Fitting a nanobody to a strand and a helix of hemerythrin

A surface that mixes exposed backbone, hydrophobic side chains and charges poses an awkward chemical problem. A binder must cover the nonpolar parts while replacing the hydrogen bonds that polar groups lose when water is pushed aside. Our target, a hemerythrin from Alphaproteobacteria, or possibly one domain of it, offers such a surface across a strand, a helix and nearby loops. All structures and effects on binding here are computed predictions, not measured results.

The target sequence is: MNEQAIAPGERVVDVRIIDPGVRHTIIQQLFSHLRDGQTLQLVVDHNPRRLKLLLEAGSGGRFSWDDLESGPDVWRVRIGRGGRA

The starting nanobody, of 119 residues, is: QVQLVESGGGLVQAGGSLRLSCAASGYTSSINQGGWYRQAPGKERELVAGIVYIIDTTYYADSVKGRFTISRDNAKNTVYLQMNSLKPEDTAVYYCAAARNEGPGKIYWGQGTQVTVSS

The two are predicted to dock like this:
């Protein structure tokens, strides 16, 4: 499987250099910017469990989450909008 | 490879202004995040300002909000930090940082530029 590769047109955002106090706000803005069928990768330095819950709550069930790398030093996730699952 | 070079630092009196530039060279077309950090002697490097290109969103440390403005000029591959109403507490080496639209682990840093604010 090719899950760690960047899909065509997909962006990667490194959250590690974003100020901790605004990370969730910026990630929600990035998620709302996604069109149907588009995905975005996030690179974080801690387990993004709270982020997943936040995005699920705000998405109305039109949300995808693929864990691409799961620590212990770096987490990478692919998030998407739209589609049925 | 991306190389970052800061410029515009120097000595300035309190209340004055400086504009820092961070010129990027090499493979710059995939840069999608920029930022400025600073480090005073004996202290940890701290965030000053950042920008996320996709959503054109800026953010600032509380200590500089209202005084500093981050901006970019994509044609010049350059990120700026406009620093107004400077205080002696702003004295530090200022570093720019960038991240590319590629997988984890590659944050690019400049060599730094000294800003000294005298009272």

Numbering runs sequentially along each chain and follows no antibody scheme. At the start, the binder's CDR1 and CDR3 loops meet the target strand from Arg11 to Asp14, while CDR2 lies against the helix carrying Ile26, Gln29, Leu30 and His33. Each step mutates the best design so far and is compared with it.

Step 1 combines I55T and Y59A in CDR2, and the predicted interaction is severely undermined. Binder Ile55 originally packs on target Gln29, Leu30 and His33. Binder Tyr59 covers target Ile18, Asp19, Val22 and Ile26 and hydrogen bonds to the Ile17 backbone. The variant has no reliable pose. Both mutations remove nonpolar surface, a plausible cause, but we cannot divide the blame between them.

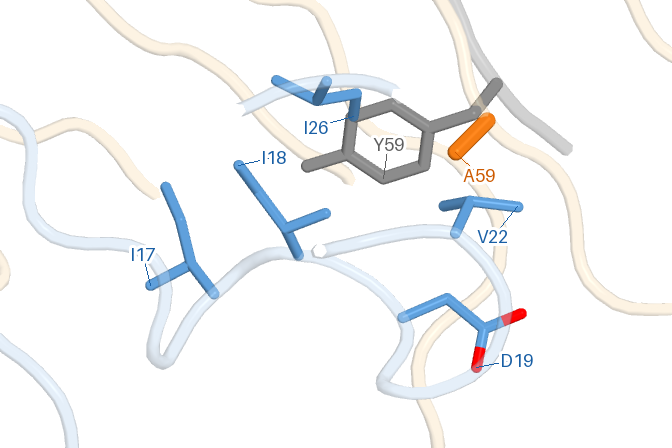
Y59A is shown with target Ile17, Ile18, Asp19, Val22 and Ile26, with the old side chain gray, the new one orange and target residues blue. Throughout, dashed lines are the polar contacts of just the one model drawn; the text goes by what most predictions agree on, which may be fewer bonds.

In step 2, N32W in CDR1 is predicted to weaken binding greatly. Binder Asn32 hydrogen bonds to the backbone of target Val12, whereas with tryptophan the complex cannot be placed with confidence. A large indole probably cannot reproduce the close approach of a small amide.

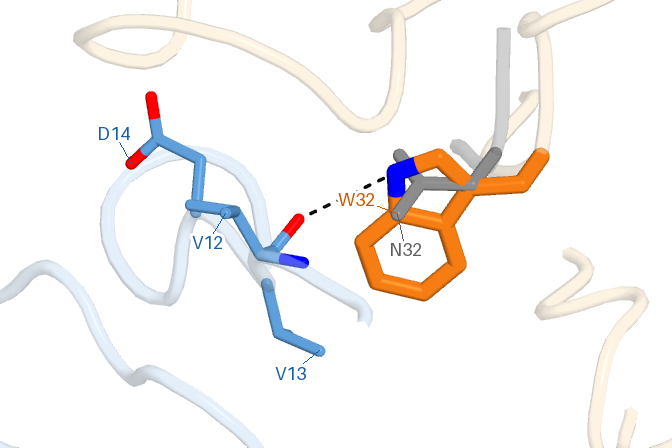
N32W is shown with target Val12, Val13 and Asp14.

In step 3, the CDR3 variant G103T is predicted to enhance affinity. Binder Gly103 only grazes target Ile6, Val12 and Arg76, and the threonine makes no consistent contact itself. Elsewhere, binder Asn101 gains packing on target Val12, and binder Ile107 on target Arg16. Threonine allows fewer backbone conformations than glycine, so it may help by settling the loop. G103T is carried forward.

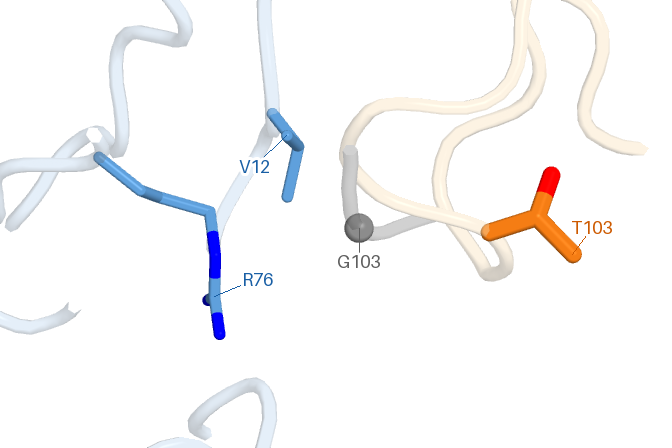
G103T is shown with target Val12 and Arg76.

Step 4 pairs T57R with Y59F in CDR2, and the calculations indicate that they favor complex formation. Like the threonine before it, binder Arg57 packs on target Ile26 and hydrogen bonds to Gln29. Binder Phe59 keeps the ring's packing but has no hydroxyl to bond to the target Ile17 backbone. Binder Gln33 and Tyr37 also lose contact with Ile17, while the binder's framework Leu47 gains target Ile18. These contacts do not readily explain the gain. Both mutations are kept.

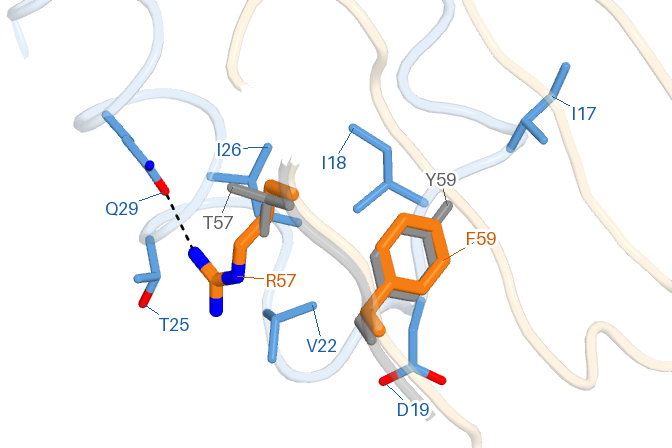
Y59F and T57R are shown with target Ile17, Ile18, Asp19, Val22, Thr25, Ile26 and Gln29.

Step 5 is the reversion F59Y, after which predicted affinity is essentially unchanged. The hydrogen bond from binder position 59 to target Ile17 returns, as do contacts from binder Gln33 and Tyr37 to that residue, while binder Leu47 leaves target Ile18. The hydroxyl seems optional, perhaps because its bond merely replaces one with water. This comparison points to T57R as the likely source of the previous gain. Phe59 stays.

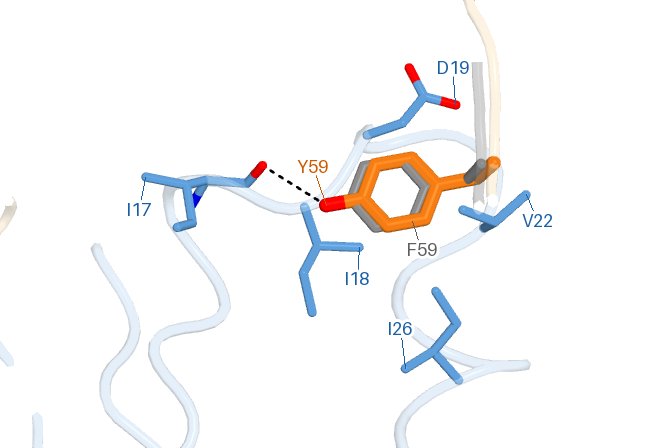
F59Y is shown with target Ile17, Ile18, Asp19, Val22 and Ile26.

Step 6 makes P104I and K106R in CDR3, and the prediction places the pair about level with the best design so far. Binder Ile104 packs on target Ile6, Val12 and Arg76 just as proline does, and Arg106, like lysine, only brushes target Arg16. Binder Gln33 regains target Ile17, but the swaps otherwise offer similar chemistry to the same partners. Neither is retained.

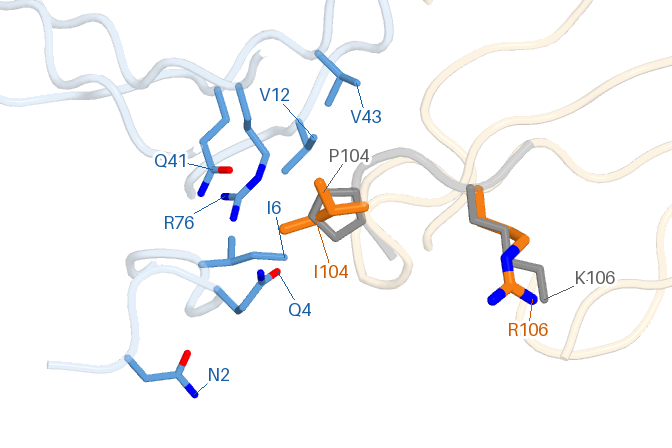
P104I and K106R are shown with target residues including Ile6, Val12, Val43 and Arg76.

Step 7 introduces G105M in CDR3, and the modelled interaction is reinforced. Binder Gly105 offers a backbone hydrogen bond to target Arg16, which methionine trades for packing on Val12 and Asp14. Binder Asn32 gains a hydrogen bond to target Arg11, binder Thr103 gains Ile6, and binder Gln33 regains Ile17. Meanwhile, binder Pro104 lets go of target Ile6 and Val12, and binder Leu47 of Ile18. The flexible nonpolar side chain probably covers the strand better, although the surrounding shifts may contribute. G105M joins the best design so far.

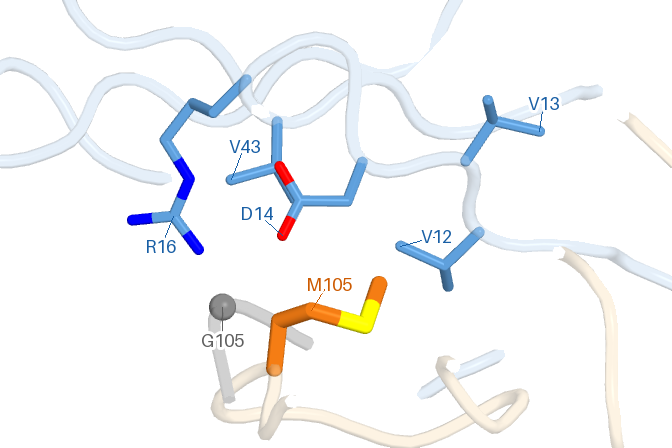
G105M is shown with target Val12, Val13, Asp14, Arg16 and Val43.

In step 8, F59V is predicted to weaken binding sharply. Binder Phe59 spans target Ile18, Asp19, Val22 and Ile26, and with valine no dependable pose emerges. Hydrophobicity alone appears insufficient. Since tyrosine and phenylalanine perform alike, this patch probably needs the reach and breadth of a ring.

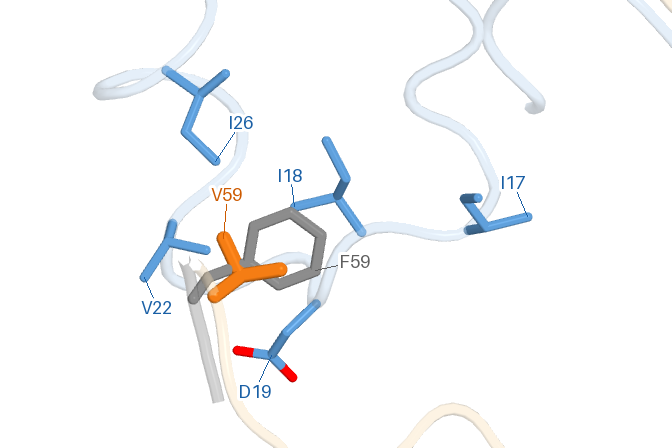
F59V is shown with target Ile17, Ile18, Asp19, Val22 and Ile26.

In step 9, the CDR3 variant N101Y is expected to lower affinity greatly. Binder Asn101 packs on target Ile6 and Arg11 and hydrogen bonds to the backbone of Glu10 and Val12. The tyrosine variant has no convincing placement. An amide can donate and accept hydrogen bonds in a compact space, and a phenol ring is probably a poor substitute.

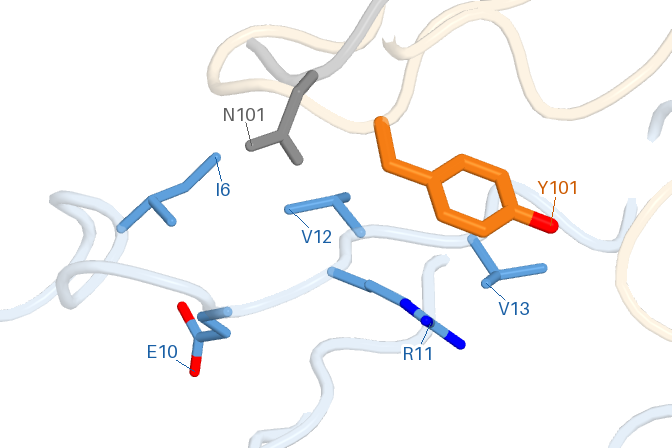
N101Y is shown with target Ile6, Glu10, Arg11, Val12 and Val13.

Step 10 tests N32Q, which the calculations indicate disfavors complex formation. Binder Gln32 keeps the packing and hydrogen bond with target Arg11 but loses the bond to the Val12 backbone. An extra methylene probably carries the amide out of register with the strand. The penalty is milder than with tryptophan, though both results suggest that asparagine's size suits this position.

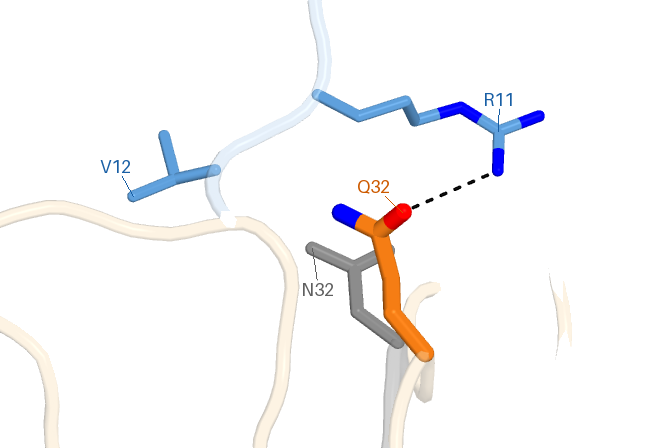
N32Q is shown with target Arg11 and Val12.

Step 11 combines Q33R in CDR1 with E102L in CDR3, and predicted affinity is greatly reduced. Binder Gln33 packs on target Val13, Asp14 and Ile17 and hydrogen bonds to the Asp14 backbone, while binder Glu102 is only marginally in touch with target Ile6. The variant yields no reliable pose. Losing the well-engaged glutamine is the more obvious suspect, even though arginine might seem attractive near an aspartate, but neither mutation is tested alone.

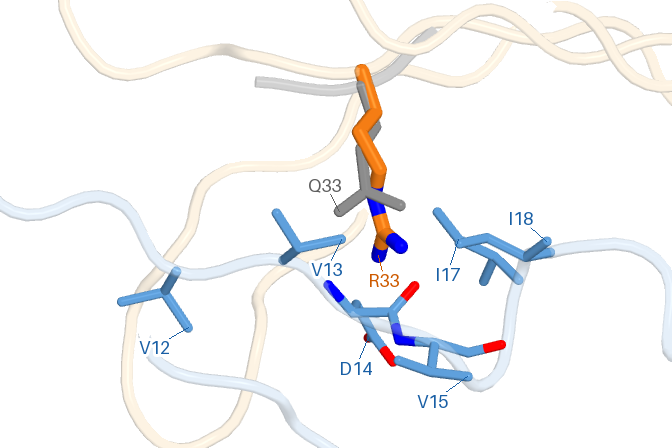
Q33R, with the variant laid onto the earlier design's pose, is shown with target Val12, Val13, Asp14, Val15, Ile17 and Ile18.

Step 12 makes S29R in CDR1, and the prediction puts it about even with the best design so far. Serine and arginine at this binder position both merely skim target Arg11. The side chain presumably has room in solvent, where added size and charge matter little. Ser29 stays.

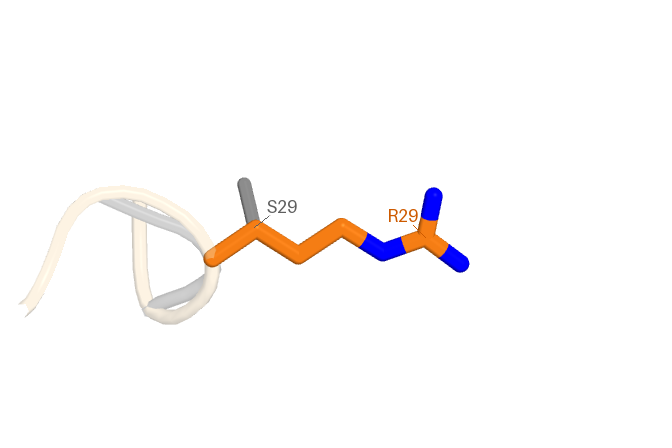
S29R is shown with no target residue close enough to be drawn.

Step 13 introduces N101Q, and the modelled interaction is badly undermined. Binder Gln101 still hydrogen bonds to the backbone of target Glu10 and Val12 and packs on Arg11, but its other packing shifts from Ile6 to Val12. Binder Asn32 also loses its hydrogen bond to target Arg11. These modest changes hardly explain so large a penalty. Taken with the tyrosine result, they suggest that this position has little tolerance for anything longer than asparagine.

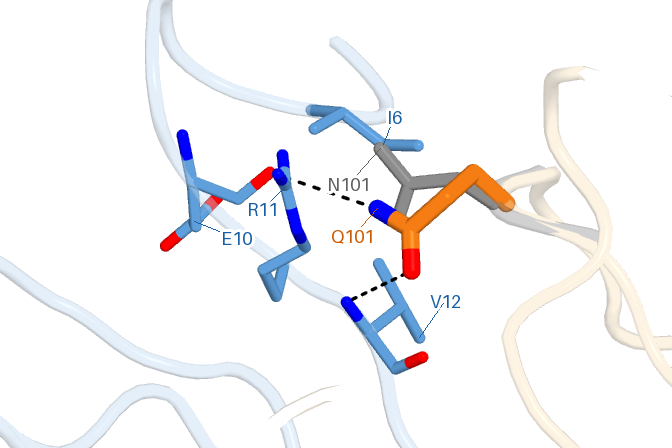
N101Q is shown with target Ile6, Glu10, Arg11 and Val12.

In step 14, T103D is predicted to weaken binding substantially. By now binder Thr103 packs on target Ile6, Val12 and Arg76, whereas aspartate holds no lasting contact. Binder Met105 leaves target Val12 and Asp14 for Val74 and a backbone hydrogen bond to Arg16. Binder Asn32 loses its bond to target Arg11, and binder Leu47 regains Ile18. Despite the nearby arginine, a carboxylate probably suits this partly nonpolar patch poorly and displaces the loop.

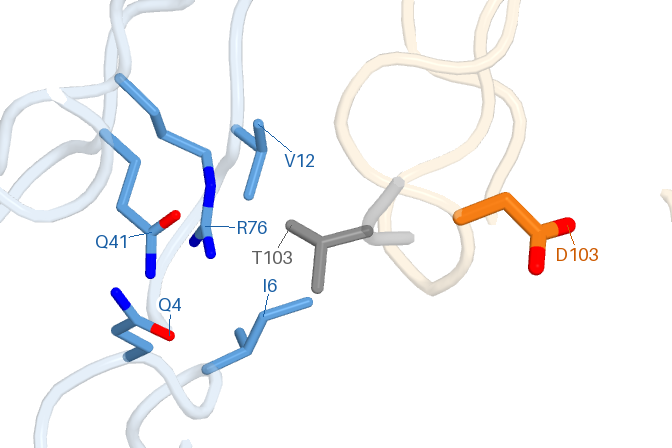
T103D is shown with target Gln4, Ile6, Val12, Gln41 and Arg76.

In step 15, the variant carrying I55L and N101Y is expected to have far lower affinity. Binder Ile55 normally rests on target Gln29, Leu30 and His33, and binder Asn101 bonds to the backbone of Glu10 and Val12, but the variant has no trustworthy pose. N101Y alone is enough to give this result, so we learn little about leucine at position 55.

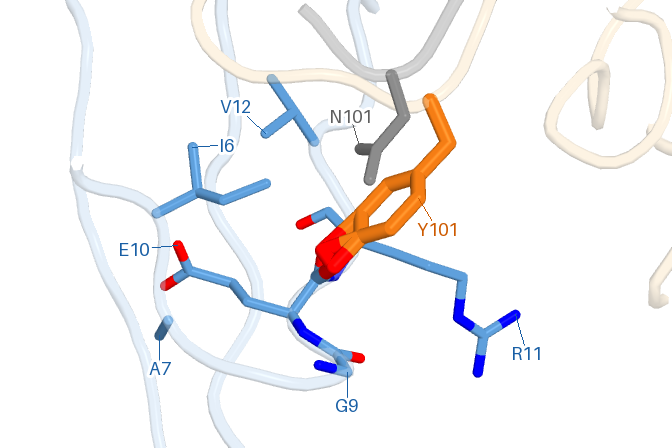
N101Y is shown with target Ile6, Ala7, Gly9, Glu10, Arg11 and Val12.

Step 16 revisits F59Y, now with Met105 present, and the calculations indicate that it is roughly neutral toward complex formation. Binder Tyr59 adds its hydrogen bond to the target Ile17 backbone and preserves packing on Ile18, Asp19, Val22 and Ile26. Again the ring seems to matter more than the hydroxyl, and Phe59 is retained.

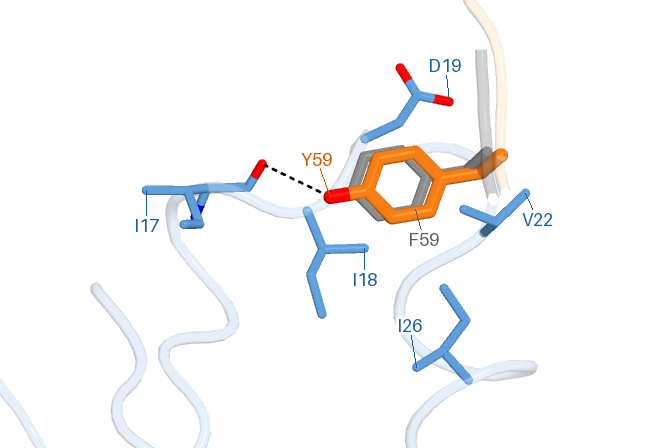
F59Y is shown with target Ile17, Ile18, Asp19, Val22 and Ile26.

Step 17 makes V52F in CDR2, after which predicted affinity is much reduced. Binder Val52 packs on target Ile18, and phenylalanine leaves no well-defined complex. The space here probably fits a small branched side chain but is too tight for a ring.

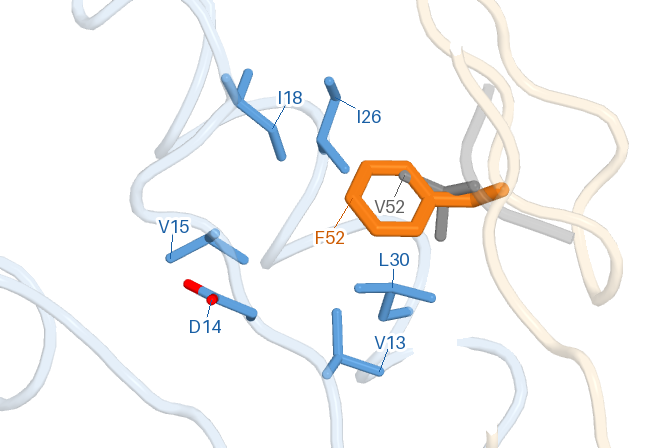
V52F is shown with target Val13, Asp14, Val15, Ile18, Ile26 and Leu30.

The best design overall is the one from step 7, carrying T57R, Y59F, G103T and G105M. It is predicted to bind far better than the start, and its interface is modelled with confidence.

Its sequence is: QVQLVESGGGLVQAGGSLRLSCAASGYTSSINQGGWYRQAPGKERELVAGIVYIIDRTFYADSVKGRFTISRDNAKNTVYLQMNSLKPEDTAVYYCAAARNETPMKIYWGQGTQVTVSS

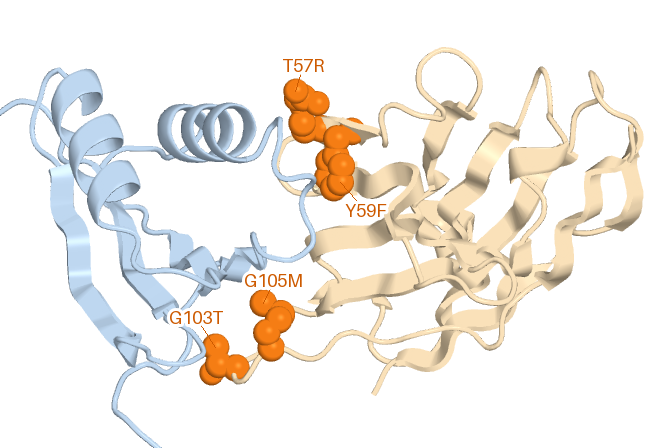
The whole final complex is shown with the target pale blue, the binder pale orange and the side chains that differ from the start as orange spheres.

Along the target stretch from Glu10 to Asp14, the predictions favor amides that reach the backbone precisely: asparagine at binder positions 32 and 101 and, less certainly, glutamine at 33. Beside them, they favor binder Thr103 and Met105, which cover the patch around target Val12. Over target Ile18, Val22 and Ile26, they favor an aromatic ring at binder position 59, with or without a hydroxyl, and a compact valine at 52. On the target helix, arginine appears preferable to threonine at binder position 57, while binder Ile54 and Ile55 supply nonpolar packing whose individual worth is untested.

Binder positions 29, 104 and 106 seem tolerant of the substitutions tried. The predictions argue against lengthening either asparagine, enlarging Val52 to a ring, shrinking the ring at 59, or putting a negative charge at 103.